Student: A phenylalanine sits in a loop of my target, a putative acetyltransferase from Actinomycetota, right against my 84-residue minibinder.

The target sequence is MPTGTVIREMREAEYPLLEDFLYGAIFVPEDFDGEIPRSIIREPELAAFIEGFGTLPDDHCLVAEIETTVVGAAWARIVRTYGHVDDATPLLSISLLPEHRGRGIGTALMDRLLDQLRTLGHRRASLSVQKANPALRLYRRADFVDHREEGDELIMIKDLAEGTRSR

The starting binder is MTKEEFIAYVRKVLEALKEKTYTIEEAKEYFRKILEYREKYKGERFSGREMILKAHALALLKEILREEGFDDFIEEQEREDRRR

Computed backbone of the complex, before any changes:
Amino acid sequence: MPTGTVIREMREAEYPLLEDFLYGAIFVPEDFDGEIPRSIIREPELAAFIEGFGTLPDDHCLVAEIETTVVGAAWARIVRTYGHVDDATPLLSISLLPEHRGRGIGTALMDRLLDQLRTLGHRRASLSVQKANPALRLYRRADFVDHREEGDELIMIKDLAEGTRSR
Amino acid sequence: MTKEEFIAYVRKVLEALKEKTYTIEEAKEYFRKILEYREKYKGERFSGREMILKAHALALLKEILREEGFDDFIEEQEREDRRR
């Protein structure tokens, strides 16, 4: 992780940035021609990841900041969209600005968010990832395991309910 | 129509939108048909990639139809889609 990187809670005033991070998280296979419009994030299945963020009791978001710029976000929410397992399992999203990828920031964001969820009493976390997405390596290093396969996509789960009491 | 046939339809629509080989009436029909699919093929699950394809086509169609002044048509179709 680069020197001077700060990982912290996303501020409520910063929640609109989640639109940018959601759009950037959309993995577009090379067989798509043309530019996907930003308005895609308003389609119900995608909007669910960020709509009204902070209004659900299990909404959590950490950001990575370098020199006052938010360069990445990792957030959790319990919603019924892709990656959903059950109503007790937070669905995770992670997104970095392209120029900040591959430097350990994603790992640090995810580890901190998972620790926060464990401390809050969540038993599991889930996510959805396309098999061709480079982020798959990140999730496997974090001990997410395959829960279900749907074509080119995996729904993965990590068990959080182990370990010692925190003091 | 199977889920595979629907996804092939969506890809065909995306090609037509890219090549601009559609009339406004065809764009309205594309929008209506893509919205209707869920009710007719229950029990099938979309992968994330398939959901992205569908969402992409709907987003483009809404942009095209709004630019041409068909906001009321969009609202009517989305209202009908939510009706049971």

Tutor: That is target F32, which with I26, I36, P37 and I40 forms a hydrophobic patch beside acidic E43 and E45. The binder's third helix lies across it. All structures and binding changes here are computer predictions, not lab measurements.

Student: Would F46S with K54E mature affinity? Binder loop residue F46 grazes target Y82, while K54, in the third helix, has no steady partner.

Tutor: No, predicted affinity stays flat, so the starting design remains the current lead. The pose shifts, S46 skims target Y82 and E150, and E54 finds no partner. Neither position seems to anchor this design.

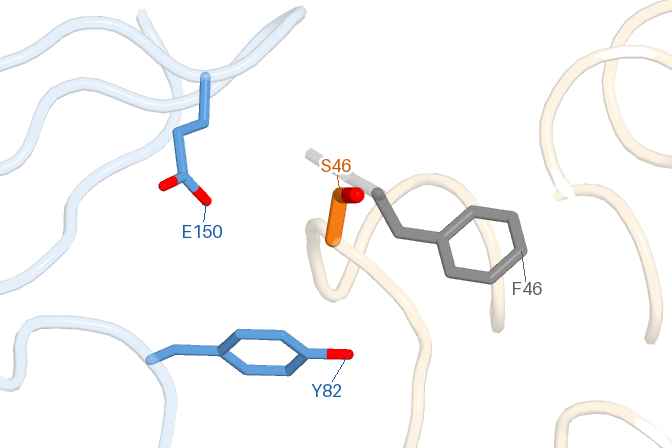
F46S near target Y82 and E150, with the old side chain gray, the new orange and target residues blue. In every panel, a dashed line is a polar contact in that particular model; a bond that most other predictions lack is treated as absent in the text.

Student: Is F46Y with S47T worth synthesizing? Both loop residues brush target Y82, and S47 also E150 and E153.

Tutor: Likely yes: predicted binding improves greatly, making this the current lead. Both new residues touch only lightly, while binder R45 settles against target R148. The contacts hardly explain such a gain, though threonine's branching might steady the loop.

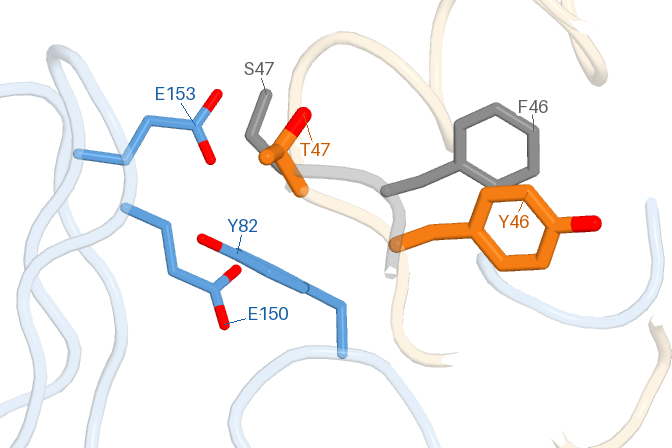
S47T and F46Y beside target Y82, E150 and E153.

Student: Does R49Y with L58I bind better or worse? In the third helix, R49 has a backbone hydrogen bond with target E153, and L58 grazes E43.

Tutor: Worse, as modelled. Y49 keeps that bond and meets target P29 and F32, while I58 leans on E43. Added contacts don't explain a loss, and either mutation could be responsible.

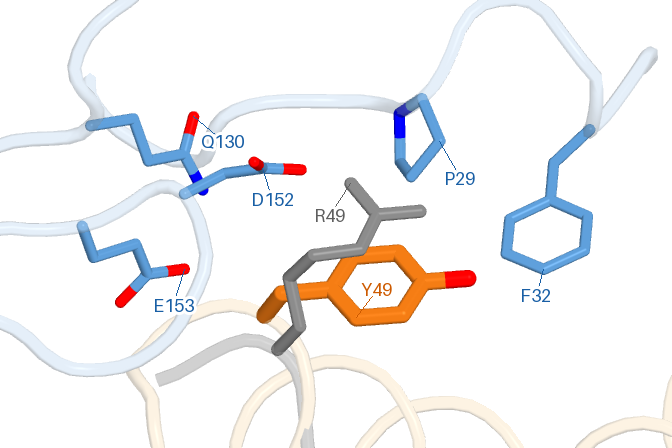
R49Y among target P29, F32 and E153.

Student: Would R45P with R49Y mature affinity? Loop residue R45 lies against target E150 and the like-charged R148, and R49 bonds to E153.

Tutor: No, predicted affinity erodes sharply. No reliable pose emerges, so there are no contacts to interpret. Proline may restrict the loop unfavorably.

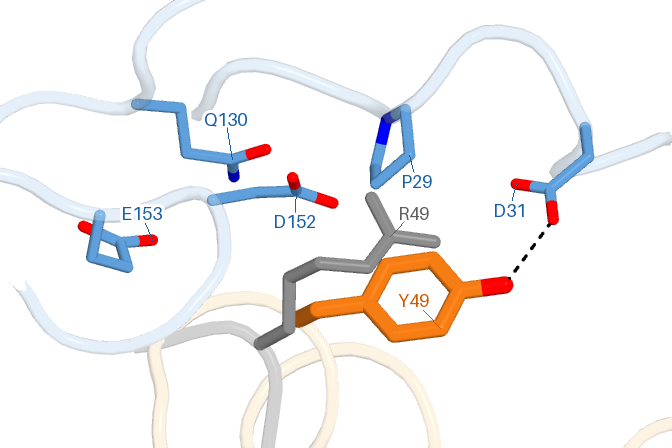
R49Y with target P29, D31 and E153.

Student: Is I52F with H56L worth making? These third-helix residues face the patch, I52 touching target I40 and L46, and H56 touching F32, I36 and P37.

Tutor: Likely yes: binding is predicted to improve, and this candidate becomes the current lead. F52 reaches target I26, I36 and I40, while L56 rests on F32, P37 and I40. A larger ring and a leucine replacing polar histidine plausibly suit this greasy surface, though their contributions can't be separated.

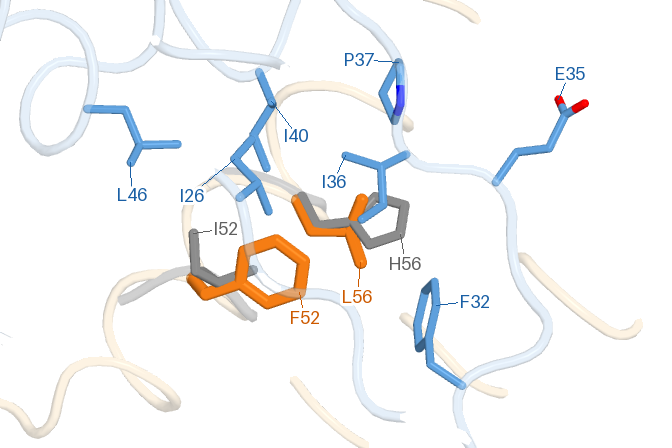
H56L and I52F against target I26, F32, I36, P37 and I40.

Student: Should I order R45Y with A59E? R45 now forms a salt bridge with target E150, and A59, in the third helix, touches I40.

Tutor: No, modelled binding drops steeply. Y45 spreads over target Y82 and the E150 to E153 stretch, and E59 hydrogen-bonds to S39. But the pose shifts, and binder residues 48 and 49 lose their backbone bonds to target E153. Removing a positive charge and adding a negative one probably suits this acidic site poorly.

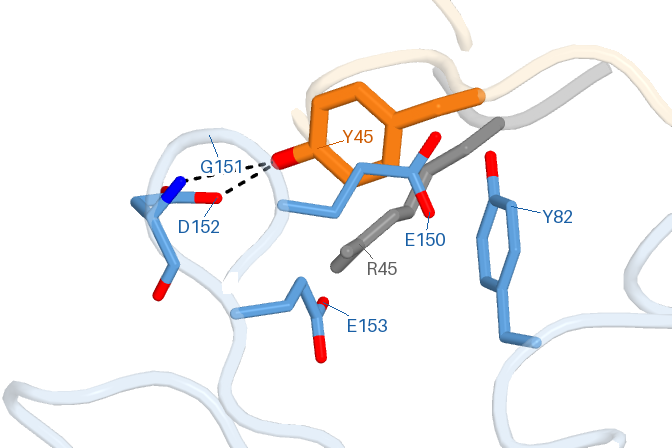
R45Y near target Y82, E150 and E153, with the old binder laid onto the new pose.

Student: Would R45P with Y46F mature affinity? R45 pairs with target E150, and Y46 brushes Y82 and E150.

Tutor: No, computed affinity falls. Neither new residue holds a steady contact. Losing the salt bridge, losing the hydroxyl or stiffening the loop could each contribute.

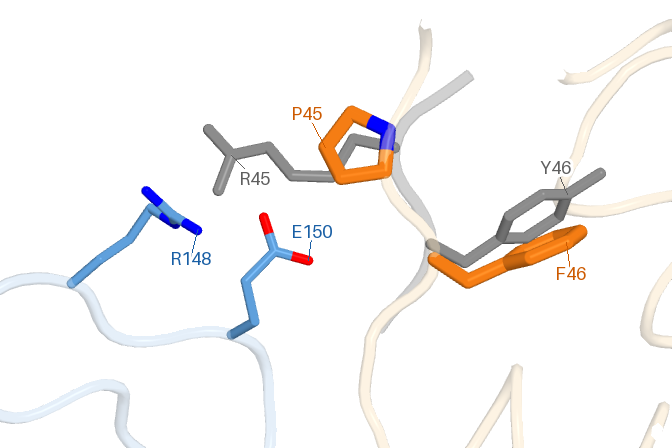
R45P and Y46F near target R148 and E150.

Student: Is F52Y with A59N worth synthesizing? F52 contacts target I26, I36 and I40, and A59 shares I40.

Tutor: No, it is predicted to bind far worse. In a shifted pose, Y52 meets target F32, I36 and P37, N59 meets P37, and the backbone bonds to E153 vanish. Polar groups may be costly to bury here.

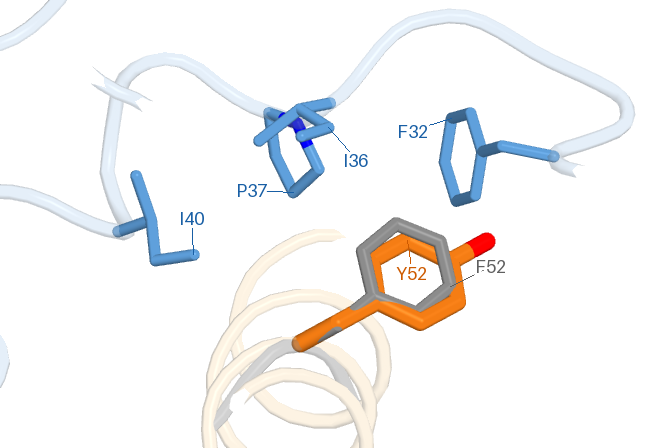
F52Y among target F32, I36, P37 and I40, with the old binder laid onto the new pose.

Student: Better or worse with K54G and A55V? K54 skims target E45, and its helix neighbor A55 sits against I40 and E43.

Tutor: Worse, by prediction. G54 has no partner, V55 additionally reaches target E45, and binder M51 loses target Y82. Glycine and valine both favor helices less than the residues they replace, which may matter.

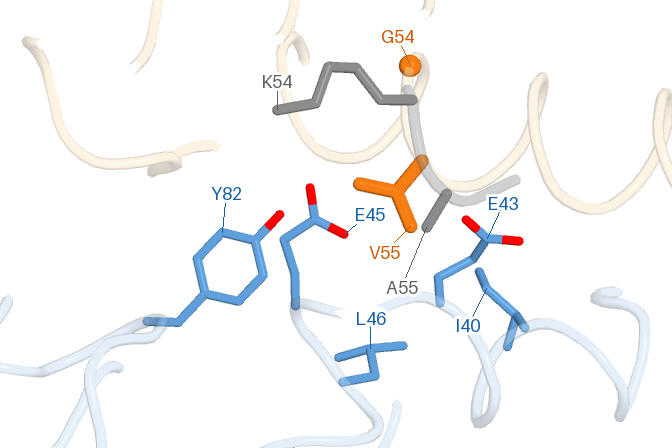
A55V and K54G near target I40, E43 and E45.

Student: Would R49M with K62N mature affinity? R49 touches target P29 and bonds to E153, while K62, further along the helix, forms a salt bridge with E43.

Tutor: No, modelled affinity erodes badly. M49 retains only target P29, and N62 has no steady partner. Short, neutral asparagine cannot replace lysine's charge pairing, a likely part of the cost.

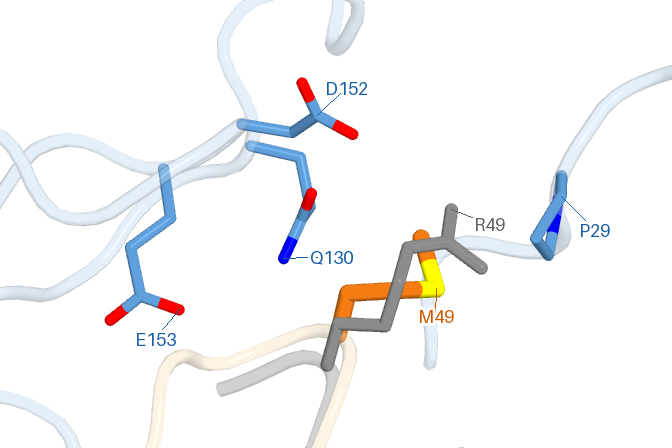
R49M near target P29 and E153.

Student: Is M51T with K54R worth making? M51, early in the helix, lies against target E45 and Y82, and K54 grazes E45.

Tutor: No, expected binding is much weaker. T51 keeps the same partners and R54 gains a salt bridge to target E45, so the contacts don't explain it. Threonine might fill the space poorly or weaken the helix.

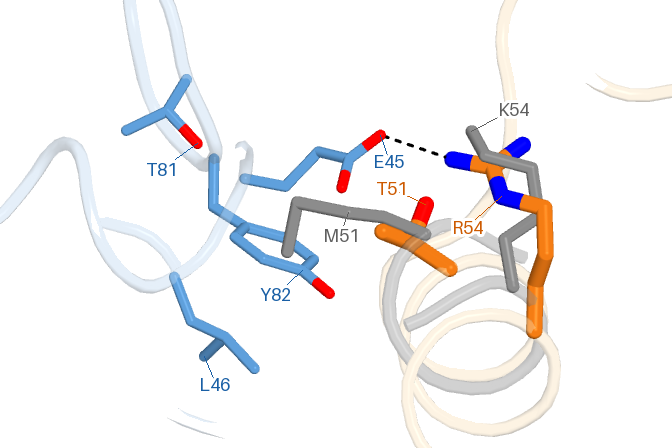
M51T and K54R beside target E45 and Y82.

Student: Should I order A55Q with K62Y? A55 contacts target I40 and E43, and K62 pairs with E43.

Tutor: No, predicted binding drops. Q55 adds target L46 and a hydrogen bond to E45, while Y62 meets S39 and R42. However, the E43 salt bridge and E153 backbone bonds disappear. Extra bulk may unseat the helix.

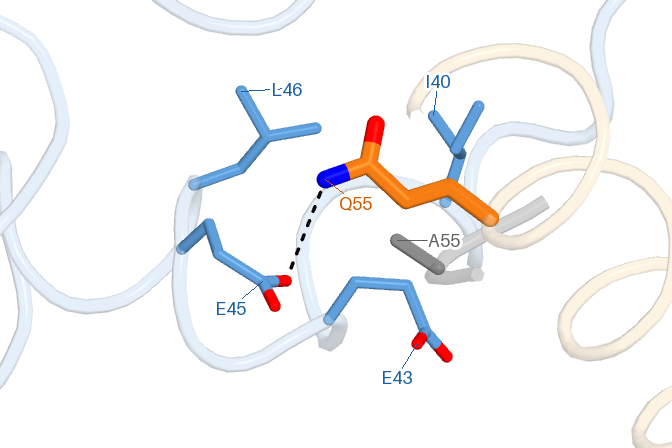
A55Q among target I40, E43, E45 and L46.

Student: Would G48A with K54Q mature affinity? G48, at the helix's start, has a backbone bond to target E153, and K54 brushes E45.

Tutor: No, computed affinity falls sharply. A48 presses against target Y82 and E153, Q54 has no partner, and binder residues 48 and 49 both lose their E153 bonds. Even a methyl group may block that close approach.

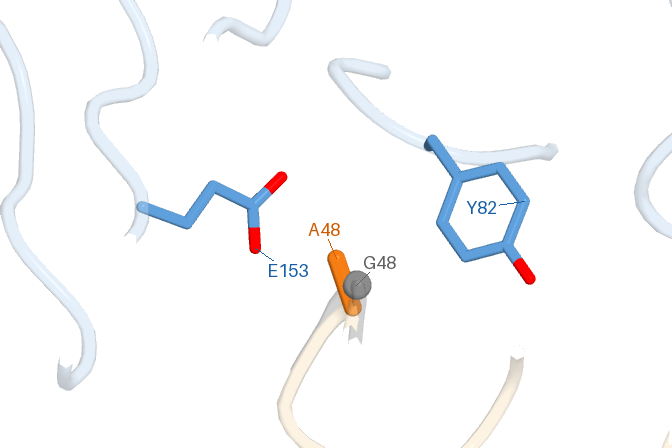
G48A against target Y82 and E153.

Student: Is R45W with M51F worth synthesizing? R45 pairs with target E150, and M51 touches E45 and Y82.

Tutor: No, it is predicted to bind much worse. Both rings contact target Y82, and F51 forms a backbone bond there, but the E150 pairing and binder R49's bond to E153 are lost. The rings may crowd this corner.

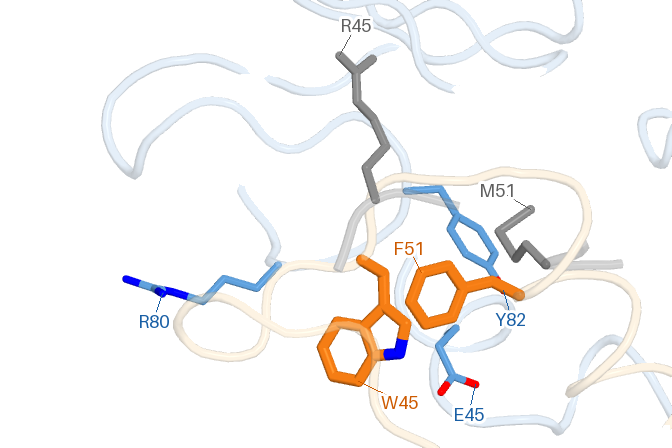
R45W and M51F near target E45 and Y82, with the old binder laid onto the new pose.

Student: Better or worse with F52L and A59W? F52 covers target I26, I36 and I40, and A59 touches I40.

Tutor: Far worse, as modelled. L52 still reaches the patch and W59 meets target P37, but the pose shifts and the E153 bonds break. Every larger residue tried at 59 accompanies a shift, suggesting little room there.

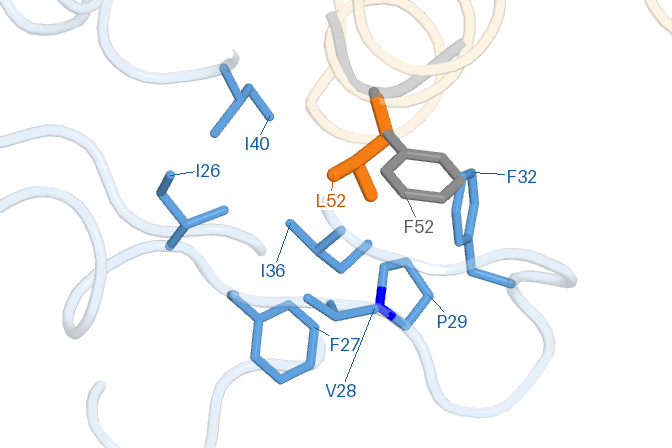
F52L among target V28, F32, I36 and I40, with the old binder laid onto the new pose.

Student: Would R49Y with M51L mature affinity? R49 touches target P29 and bonds to E153, and M51 contacts E45 and Y82.

Tutor: Yes, predicted affinity improves, making this the current lead. Both keep their partners, while binder F52 extends to target V28 and F32. Leucine may seat the helix more snugly. R49Y also appears in losing candidates, so its effect may depend on its neighbors, and neither mutation earns sole credit.

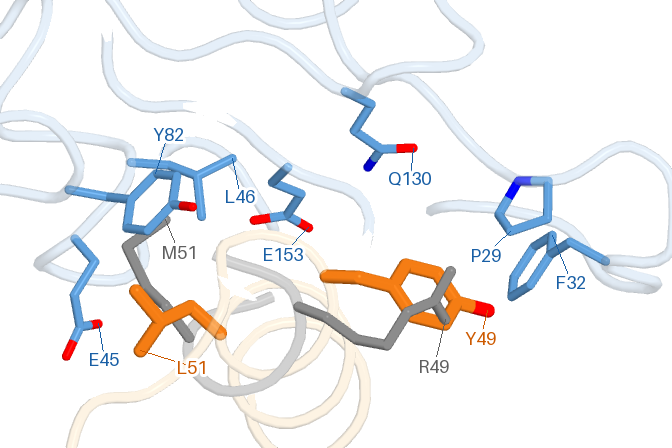
R49Y and M51L near target P29, E45, Y82 and E153.

Student: Which design is best overall?

Tutor: That last one, carrying F46Y, S47T, R49Y, M51L, I52F and H56L. It has a confidently modelled interface and far better predicted binding than the start.

Its sequence is MTKEEFIAYVRKVLEALKEKTYTIEEAKEYFRKILEYREKYKGERYTGYELFLKALALALLKEILREEGFDDFIEEQEREDRRR

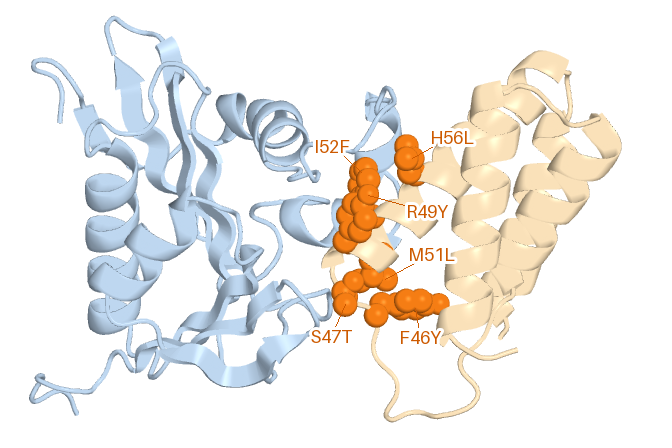
The final complex, target pale blue and binder pale orange, with side chains that differ from the start as orange spheres.

Student: So what does this target want from a binder?

Tutor: The predictions favor a helix laying nonpolar side chains on the patch around target F32: phenylalanine at binder position 52, leucines at 56 and 60, and small alanines at 55 and 59. At the helix's start, they favor G48 and Y49 making backbone bonds to target E153, L51 against target Y82, and Y46 and T47 in the preceding loop. Binder K18 and K62 supply positive charge for target D33 and E43.

Since mutations come in pairs, individual blame is uncertain. Still, the predictions argue against replacing binder R45 or K62, enlarging positions 48, 55 or 59, putting polar groups into the patch, or gaining contacts at the expense of the bonds to target E153.